Antibody design against a Terfezia boudieri lectin domain

An aspartate in a loop just beyond a short helix gives an acidic edge to this site on the H-type lectin domain-containing protein of Terfezia boudieri ATCC MYA-4762. The rest of the site spans the helix and neighbouring strands, and the binder was an antibody Fv.

Target sequence: MSTGQEFSLSLKVDSGTWSTENVRDGHPVGKTEGRILFSQKFTSVPTVIVSLTSADVSKEFNFRLKVFASHVNLEGFTVHANSWADTKIHSCGVSWLAIGH

Starting Fv: VH: EVQLVESGPALVKPTQTLTLTCSFSGFSGSTYSIKASWIRQPPGKALEWLALIHSRFGEDYITYSSSLKTRLTISKDTSKSQVVLTMTNMDPVDTATYYCARTRFFNQNNNIYFDLWGRGTLVTVSS VL: QPVLTQPPSASGTPGQRVTISCSGSSSNIGRRFVSWYQQVPGTAPKLLIYGNILRPSGVPDRFSGSKSATSASLAISGLQSEDEADYYCAANPNISIPTVVFGGGTKLTVL

Structure prediction before any mutation:
Amino acid sequence: MSTGQEFSLSLKVDSGTWSTENVRDGHPVGKTEGRILFSQKFTSVPTVIVSLTSADVSKEFNFRLKVFASHVNLEGFTVHANSWADTKIHSCGVSWLAIGH
Amino acid sequence: EVQLVESGPALVKPTQTLTLTCSFSGFSGSTYSIKASWIRQPPGKALEWLALIHSRFGEDYITYSSSLKTRLTISKDTSKSQVVLTMTNMDPVDTATYYCARTRFFNQNNNIYFDLWGRGTLVTVSS
Amino acid sequence: QPVLTQPPSASGTPGQRVTISCSGSSSNIGRRFVSWYQQVPGTAPKLLIYGNILRPSGVPDRFSGSKSATSASLAISGLQSEDEADYYCAANPNISIPTVVFGGGTKLTVL
């Protein structure tokens, strides 16, 4: 079976990092987002994974953080770092991975 | 609102050491996140990036222009919200307006851009 | 020597579209991201474009960026007299450390 298909070189991977400090200083806000642009050209909308890699949080409030991607297209995606209630996130960082064709 | 102000001498004699200070004001978050570059511009000439200081995970990281690395030292004092540049052995060709600029990283680790600039300070090197 | 090459000058008339090029190599433009700065004479530079195509808040959409494998372009549509300024591109030629080089600058004249 592996003749030809496993040798498809159309699968592409792009990756990088992002931080809330790319778009704001360390003052906590509930919603932070930024636009990530791919450095490789995709021919179909890729699958994107975002993973938390660091956080600077206030010890005085509960930790509540969601990181995710939205508006994924051929050019890039929107990365989010959101908190809720009284949570104070000074900053956080993520790694992201895009896989597609 | 964040502002950057450069300060230092307007006149320096050849061979002297230049010390410039960039003061951040209006900064409402943690000063651990300060990321700053120095950029200079000789009169009538192009912009030249000199140095960057930034922090990751509580550690400071520094990069210098390769051509000027032996003459440059950059540091920060988070208690004063200041970034300091020292440049040794000044020469008349170093006459320039010196800017500090807030540095942002774009989504790849080593891509940077400057989204906020100080007004600049002119340094003349002359006897 | 500059790693990024810009034409030393460009010109246009009000209402027209003008483009300013920034030529490099695959190592400094290729998979890197380009930023653009406007400098009105006597003032500090101002960011116009980052990440090849993104505009910060407050920059009009008549400014746009694009990039190919070895070059980048800044386009200004609906040219206005206040657009007369110097324009600089910037990119990081080094994948291992955060550095940046500027282009030589382009003086835009509005005729």
């Amino acid at each position: 079976m592996s003749t030809g298909q496993e040798f498809s070189l159309s699968l592409k991977v792009d990756s990088g990092t992002w931080s809330t400090e790319n778009v704001r200083d360390g003052h906590p806000v509930g919603k932070t987002e930024g636009r990530i642009l791919f450095s490789q050209k995709f021919t179909s909308v890729p699958t994107v994974i975002v993973s938390l890699t660091s956080a600077d949080v206030s010890k005085e409030f509960n930790f509540r953080l969601k990181v995710f991607a939205s508006h994924v297209n051929l050019e890039g995606f929107t990365v989010h770092a959101n908190s809720w209630a009284d949570t104070k996130i000074h900053s956080c960082g993520v790694s992201w991975l895009a896989i597609g064709h | 609102e964040v502002q950057l102000v450069e300060s230092g001498p307007a006149l320096v004699k050849p061979t002297q050491t230049l010390t410039l200070t960039c003061s951040f004001s209006g900064f409402s978050g943690s000063t651990y996140s300060i990321k700053a570059s120095w950029i200079r511009q000789p009169p009538g000439k192009a912009l030249e990036w000199l140095a960057l200081i930034h922090s990751r995970f509580g550690e400071d990281y520094i990069t210098y222009s390769s051509s000027l690395k032996t003459r440059l030292t950059i540091s920060k004092d988070t208690s004063k919200s200041q970034v300091v540049l020292t440049m040794t052995n000044m020469d008349p060709v170093d006459t320039a307006t010196y800017y500090c600029a807030r540095t942002r990283f774009f989504n790849q680790n080593n891509n940077i851009y400057f989204d906020l600039w100080g007004r600049g300070t002119l340094v003349t090197v002359s006897s | 020597q500059p790693v990024l090459t810009q034409p030393p000058s460009a010109s246009g008339t009000p209402g027209q579209r003008v483009t300013i090029s920034c030529s490099g190599s695959s190592s400094n433009i290729g998979r890197r991201f380009v930023s653009w700065y406007q400098q009105v004479p006597g003032t500090a530079p101002k960011l116009l474009i980052y990440g090849n195509i993104l505009r910060p808040s407050g920059v009009p959409d008549r400014f746009s960026g694009s990039k190919s494998a070895t070059s980048a372009s800044l386009a200004i549509s609906g040219l206005q007299s206040e657009d007369e300024a110097d324009y600089y591109c910037a990119a990081n030629p080094n994948i291992s450390i955060p550095t940046v080089v500027f282009g030589g600058g382009t003086k835009l004249t509005v005729l």

All structures and outcomes here came from computational prediction and evaluation of the interface, not from experiment. Numbering is sequential along each chain. Binder residues are marked VH or VL, and unmarked residues belong to the target. Each variant was compared with its parent, the best design up to that point.

In the starting model, VH R102 and VH R104 formed salt bridges with D25, and VH K35 paired with E21. The backbone of VH F105 hydrogen-bonded to N22. On the strands, VH N107 reached T17, I36, L37 and W96, while VH F106, VL F33, VL I53 and VL L54 gathered around L37.

VH R104G + VL G51W + VL L54E gave a poorer predicted binder. In CDR-H3, VH R104 had bonded to the E21 backbone and rested on N22, besides pairing with D25. In CDR-L2, VL G51 had grazed L37, and VL L54 had covered R35 and L37. The variant could not be placed reliably. Glycine probably left the helix uncovered, although a bulky tryptophan or a new charge near L37 could also have hurt.

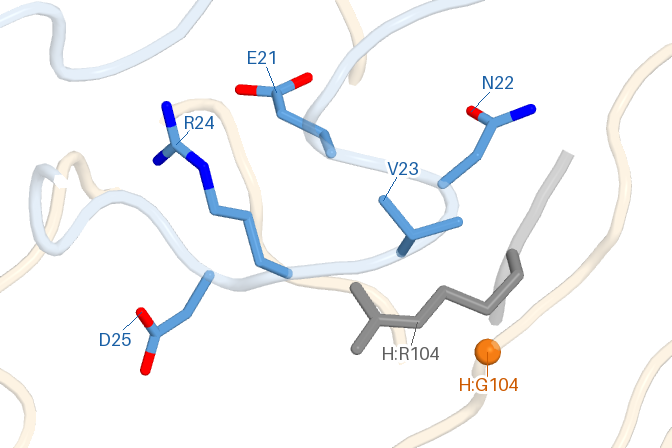
VH R104G beside target residues E21 to D25, with the old side chain gray, the new one orange and the target's residues blue. In every panel, a dashed line is a polar contact in that particular model; the discussion ignores those that don't recur across predictions.

With VH I34A + VH N109P, the modelled interface improved. VH position 34, in CDR-H1, had no stable contact before or after. VH N109 had none either, but the proline lay against T17. Meanwhile VH S33 stopped packing against E21, and VH N107 against I36. Proline may have helped by stiffening CDR-H3 and adding nonpolar contact, though its share cannot be separated from the alanine's. This variant became the parent.

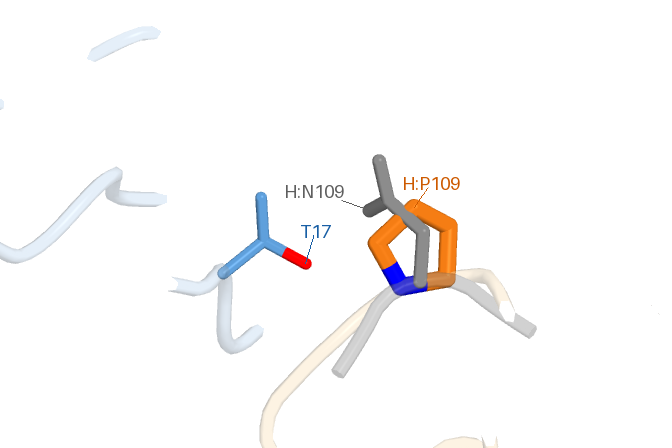
VH N109P beside the target's T17.

VH F57E + VH F106N + VL F33V sent computed binding sharply down. VH F57 in CDR-H2 had rested on S54, VH F106 on L37, and VL F33 in CDR-L1 on L37 and S39. No dependable pose emerged. Removing both rings from around L37 plausibly stripped that leucine of its hydrophobic cover.

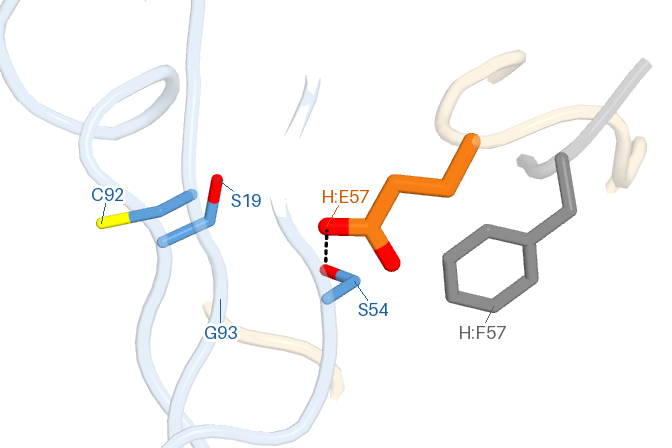
VH F57E with the target's S19, S54, C92 and G93.

VH G29Y + VH F106I + VH Q108N produced a much better predicted binder. The tyrosine in CDR-H1, like the glycine, made no lasting contact, and the isoleucine stayed against L37. VH Q108 had bonded to the S15 backbone, whereas the shorter asparagine only brushed N22. The Fv also shifted. VH K35 traded its E21 salt bridge for hydrogen bonds to the backbones of E21 and R24, VH S33 settled against D25, and VH R104 left E21 and N22. The gain may have come from this reseating, and all three edits were carried forward.

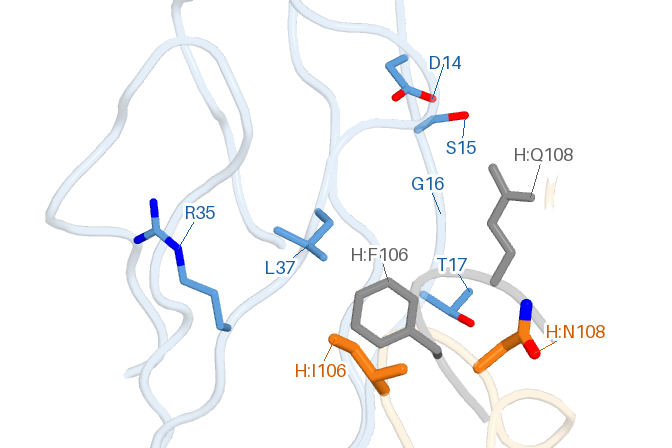
VH F106I + VH Q108N with target residues D14 to T17, R35 and L37.

After VH F57N + VL I29F, computed binding went up. VH F57 had by then only skimmed E21 and S91, and the asparagine held no consistent contact. VL position 29, in CDR-L1, had no steady contact in either form, and VH R102 lost its salt bridge to D25. These contacts did not explain the gain. The pair joined the parent.

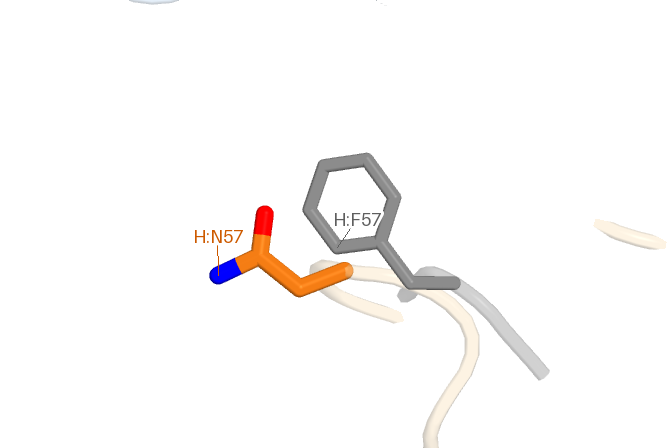
VH F57N, with the old binder overlaid on the new pose and no target residue near enough to draw.

For VH F27M + VH F105P, the modelled interface deteriorated greatly. The methionine in CDR-H1 reached D25, where VH F27 now had no stable contact. VH F105 had both leaned on N22 and bonded to it backbone to backbone, and proline kept only the packing. Proline has no amide hydrogen and restricts the main chain, which could explain the missing bond. The Fv moved, restoring the salt bridge from VH R102 to D25 but breaking the bonds from VH K35 to the E21 and R24 backbones.

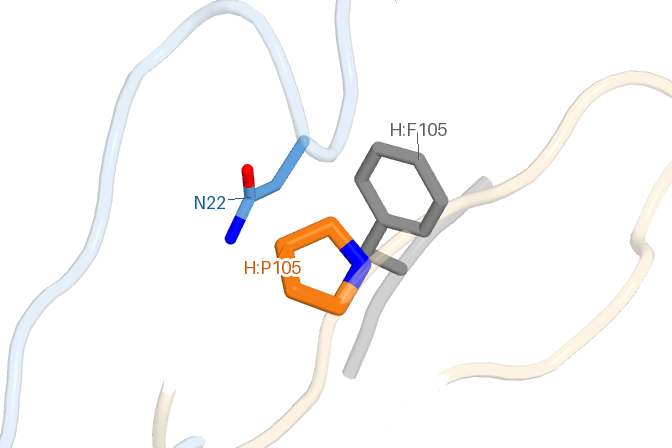
VH F105P beside the target's N22.

VH S33P + VH N107H + VL L54F was expected to be a far weaker binder. The proline in CDR-H1 lost the serine's hydrogen bond to the G26 backbone. VH N107 had linked helix and strand, bonding to N22 and the L37 backbone while touching I36, but histidine turned to D14, T17 and W96. VL F54 covered R35 and L37 as leucine had. The pose changed, and VH K35 let go of E21, R24 and D25. The new contacts apparently could not replace the old anchors.

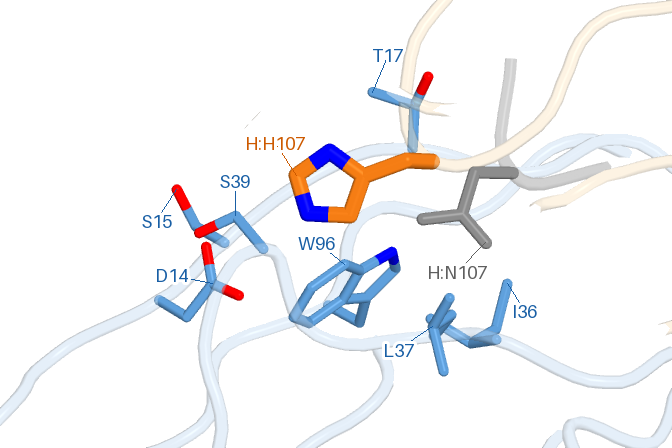
VH N107H with the target's D14, S15, T17, I36, L37, S39 and W96.

Computed binding fell steeply with VH F105Q + VL G51Q. VH Q105 still bonded to N22 through its backbone, but the ring's packing and the backbone-to-backbone pairing were gone. VL Q51 gained hydrogen bonds to the R35 and L37 backbones, where glycine had scarcely made contact. Again the Fv shifted, and VH K35 lost the E21 and R24 backbones. Added hydrogen bonds may count for little when they come with a displaced binder.

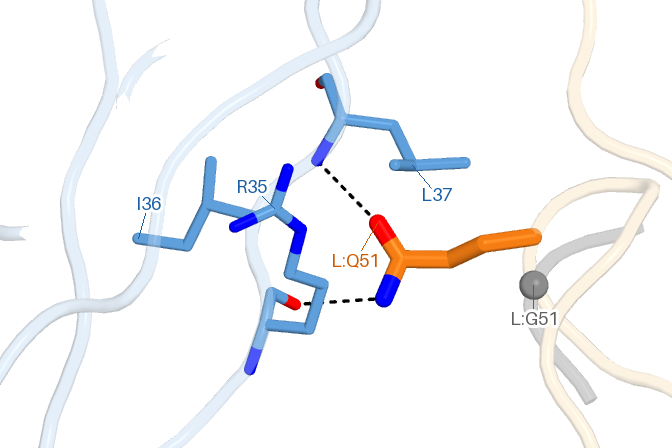
VL G51Q beside the target's R35, I36 and L37.

With VH Y29H + VH K35N + VH R104W, the design was expected to be a stronger binder. The histidine bonded to D25 and lay against H27, contacts the tyrosine had not made. VH N35 only grazed E21, giving up the lysine's backbone bonds and its salt bridge to D25. VH W104 also surrendered a salt bridge to D25, but extended the arginine's packing on V23 and R24 to N22. Elsewhere, VH S33 released G26. A broad ring over the helix and a hydrogen bond to the aspartate seemed, together, to outweigh charge pairing. This became the new parent.

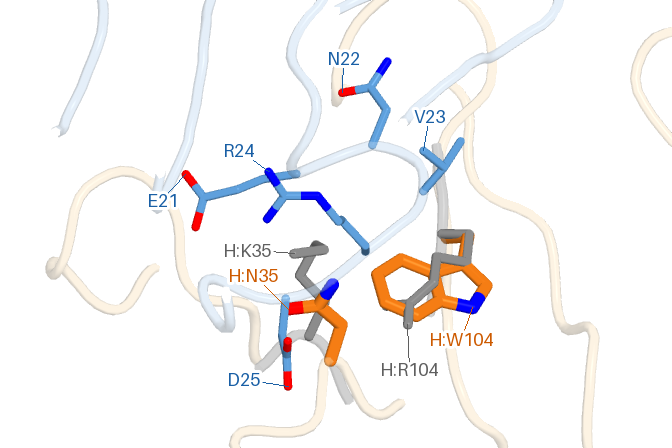
VH R104W + VH K35N beside target residues E21 to D25.

VH S55N + VH I106S + VL L54Q made for a much poorer predicted binder, with no trustworthy pose. VH S55 in CDR-H2 had lightly touched E21, and VH I106 had brushed N22, R35 and L37. VL L54 had sat against R35 and L37. Putting polar groups in place of both aliphatic side chains may have spoiled the nonpolar surroundings of L37.

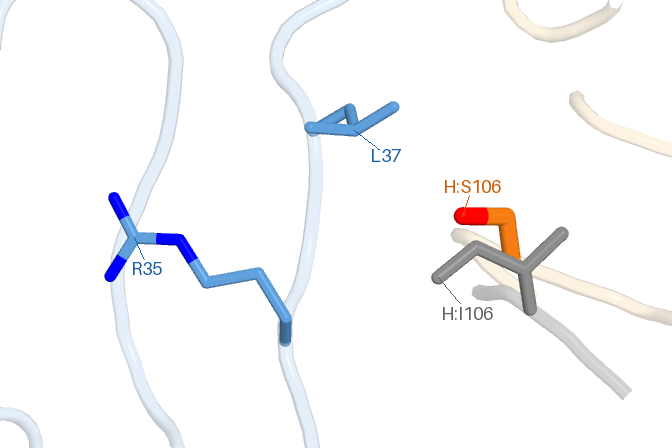
VH I106S with the target's R35 and L37.

Under VH W104T + VH N108S, the modelled interface deteriorated markedly. Threonine retained none of the tryptophan's hold on N22, V23 and R24, while serine grazed N22 as asparagine had. The Fv slid, bringing VH I106 onto L37 and VL F33 onto F38 and S39, while VH F105 lost N22 and VH R56 lost S19. Together with the earlier glycine variant, this suggested that VH position 104 needed a large side chain to reach the helix.

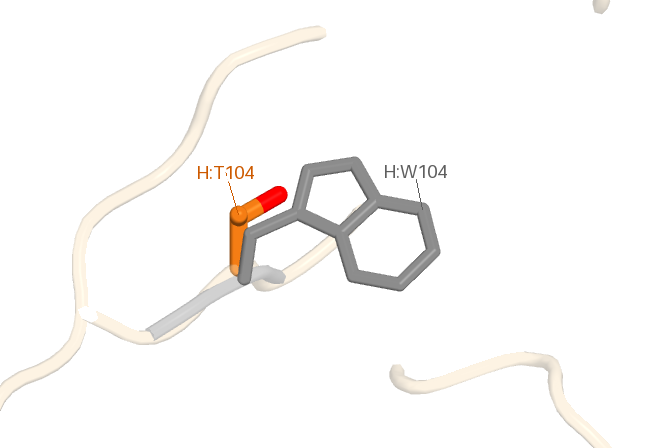
VH W104T, with the old binder overlaid on the new pose and no target residue near enough to draw.

VH S55T + VH I106L + VL L54N lowered computed binding substantially. The edits disturbed the light contact of VH S55 with E21 and the contacts of VH I106 and VL L54 around R35 and L37, and the resulting pose was uncertain. Leucine preserved hydrophobicity at VH position 106, so the cause could have been its different branching, the added methyl of threonine, or the polar VL N54.

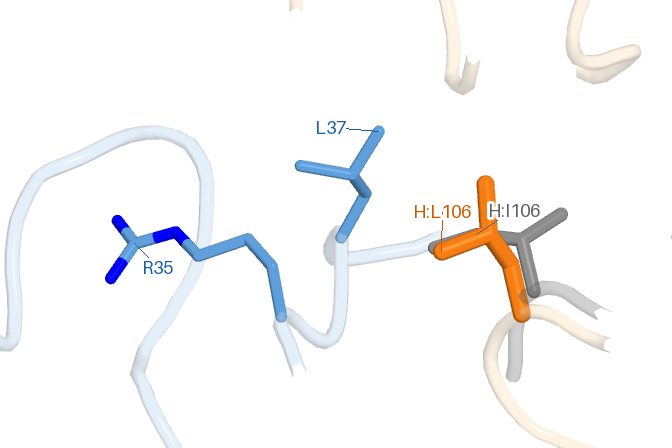
VH I106L with the target's R35 and L37.

The pair VH R56P + VH N57W was a far poorer predicted binder and could not be positioned with confidence. In the parent's CDR-H2, VH R56 hydrogen-bonded to S19 and N22 and lay along E21, while the backbone of VH N57 bonded to E21. Proline cannot supply arginine's donors, and together with the bulky tryptophan it may have distorted the loop.

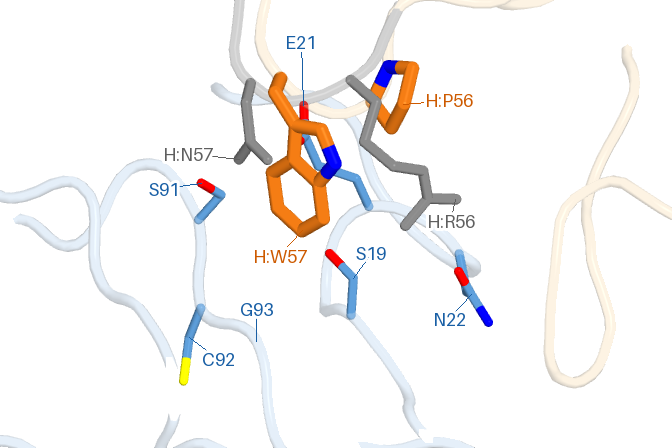
VH R56P + VH N57W overlaid on the parent's pose, with the target's S19, E21, N22, S91, C92 and G93.

With VH S55N + VH F105R, computed binding went down heavily, and the pose was unresolved. The serine had been at the fringe of E21, and the phenylalanine had held N22 through packing and backbone pairing. A flexible, charged arginine may have supported that pairing less well than a rigid ring.

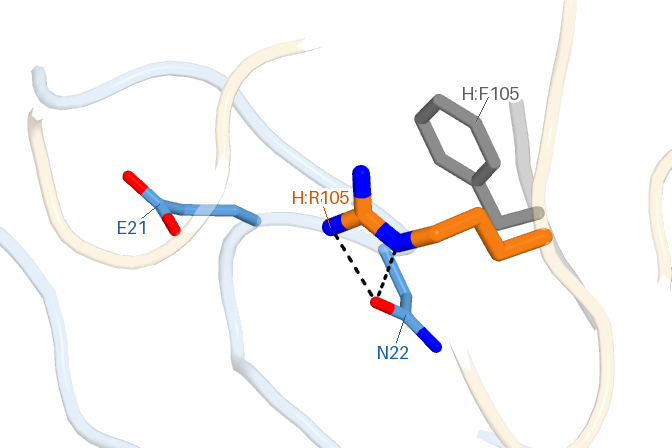
VH F105R beside the target's E21 and N22.

VH N57A + VH F105R was expected to be a much weaker binder, and it too lacked a reliable pose. Alanine could in principle have kept the backbone bond from VH position 57 to E21. Suspicion therefore fell on the loss of VH F105 from N22, shared with the previous variant, although that edit was never tested alone.

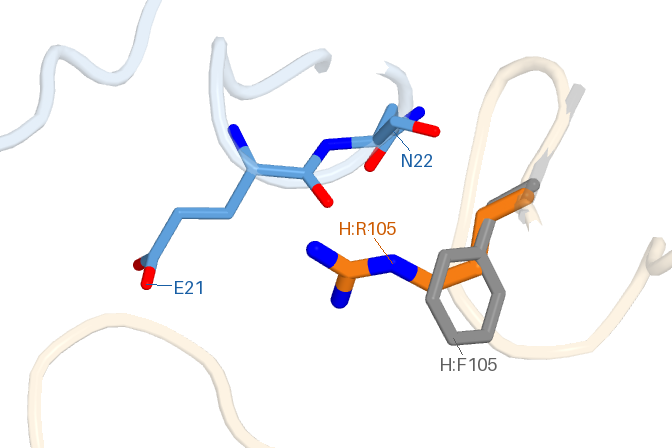
VH F105R overlaid on the parent's pose, with the target's E21 and N22.

VH H29L + VH N108Q caused the modelled interface to deteriorate severely, leaving no credible placement. VH H29 had engaged D25 and H27, and a leucine side chain cannot hydrogen-bond to a carboxylate. VH N108 had only brushed N22, but restoring glutamine reversed part of an earlier gain, so either edit could have been responsible.

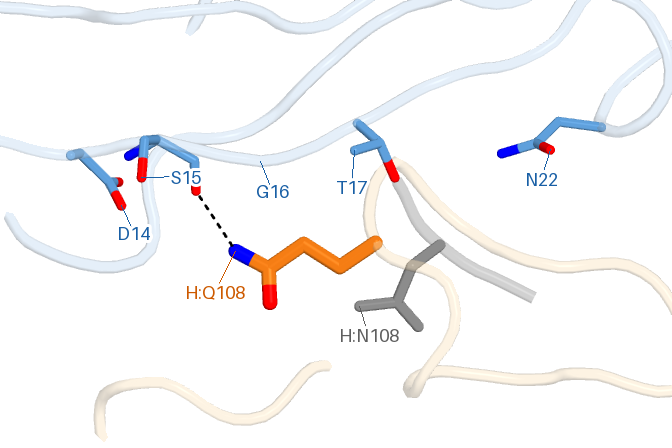
VH N108Q with target residues D14 to T17 and N22.

VH S55T + VH N107Q yielded a considerably poorer predicted binder. Threonine skimmed E21 as serine had. Glutamine kept the asparagine's contacts with N22, I36 and the L37 backbone, and added packing against L37. VL I53 moved from E75 to L37, while VL L54 lost L37. The longer amide may have crowded CDR-L2, but such modest changes did not explain so large a drop.

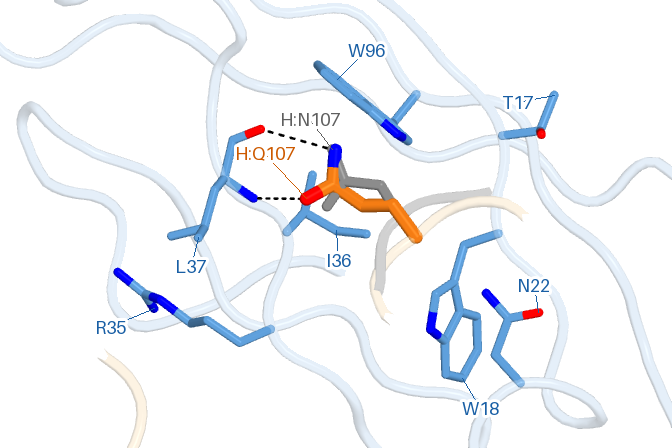
VH N107Q with the target's T17, W18, N22, R35, I36, L37 and W96.

The best design overall was the parent formed by VH Y29H + VH K35N + VH R104W. Relative to the start, it carried VH G29H + VH I34A + VH K35N + VH F57N + VH R104W + VH F106I + VH Q108N + VH N109P + VL I29F. It was a far better predicted binder, with a confidently modelled interface.

Final Fv: VH: EVQLVESGPALVKPTQTLTLTCSFSGFSHSTYSANASWIRQPPGKALEWLALIHSRNGEDYITYSSSLKTRLTISKDTSKSQVVLTMTNMDPVDTATYYCARTWFINNPNNIYFDLWGRGTLVTVSS VL: QPVLTQPPSASGTPGQRVTISCSGSSSNFGRRFVSWYQQVPGTAPKLLIYGNILRPSGVPDRFSGSKSATSASLAISGLQSEDEADYYCAANPNISIPTVVFGGGTKLTVL

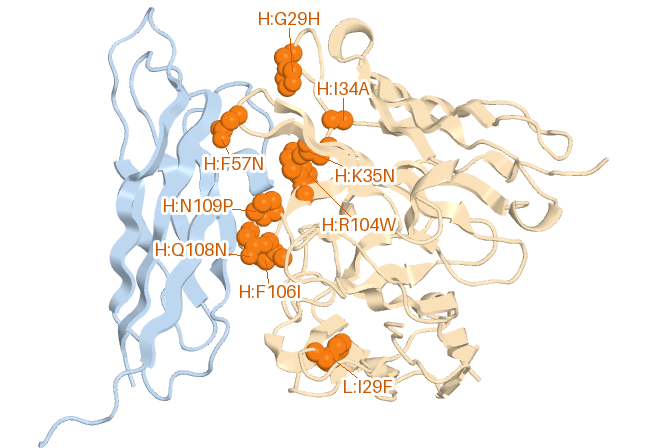
The whole final complex, with the target pale blue, the binder pale orange and side chains that differ from the start as orange spheres.

The predictions favored a binder centred on N22 and its helix. That meant a large side chain at VH position 104, with tryptophan covering N22 to R24, phenylalanine at VH position 105 supporting the backbone pairing, and asparagine at VH position 107 linking N22 to I36 and L37. Hydrogen-bond donors suited the flanks, with VH R56 at S19 and N22, and VH H29 at D25. Around L37, the models favored nonpolar cover from VL F33 and VL L54, with VH I106 nearby.

Salt bridges to E21 and D25 appeared dispensable. The predictions disfavored small residues at VH position 104, replacement of VH F105 or VH N107, proline at VH position 56, and polar substitutions around L37. Variants altering VH S55 also all fared worse. Because every variant combined edits, each of these preferences remains an inference.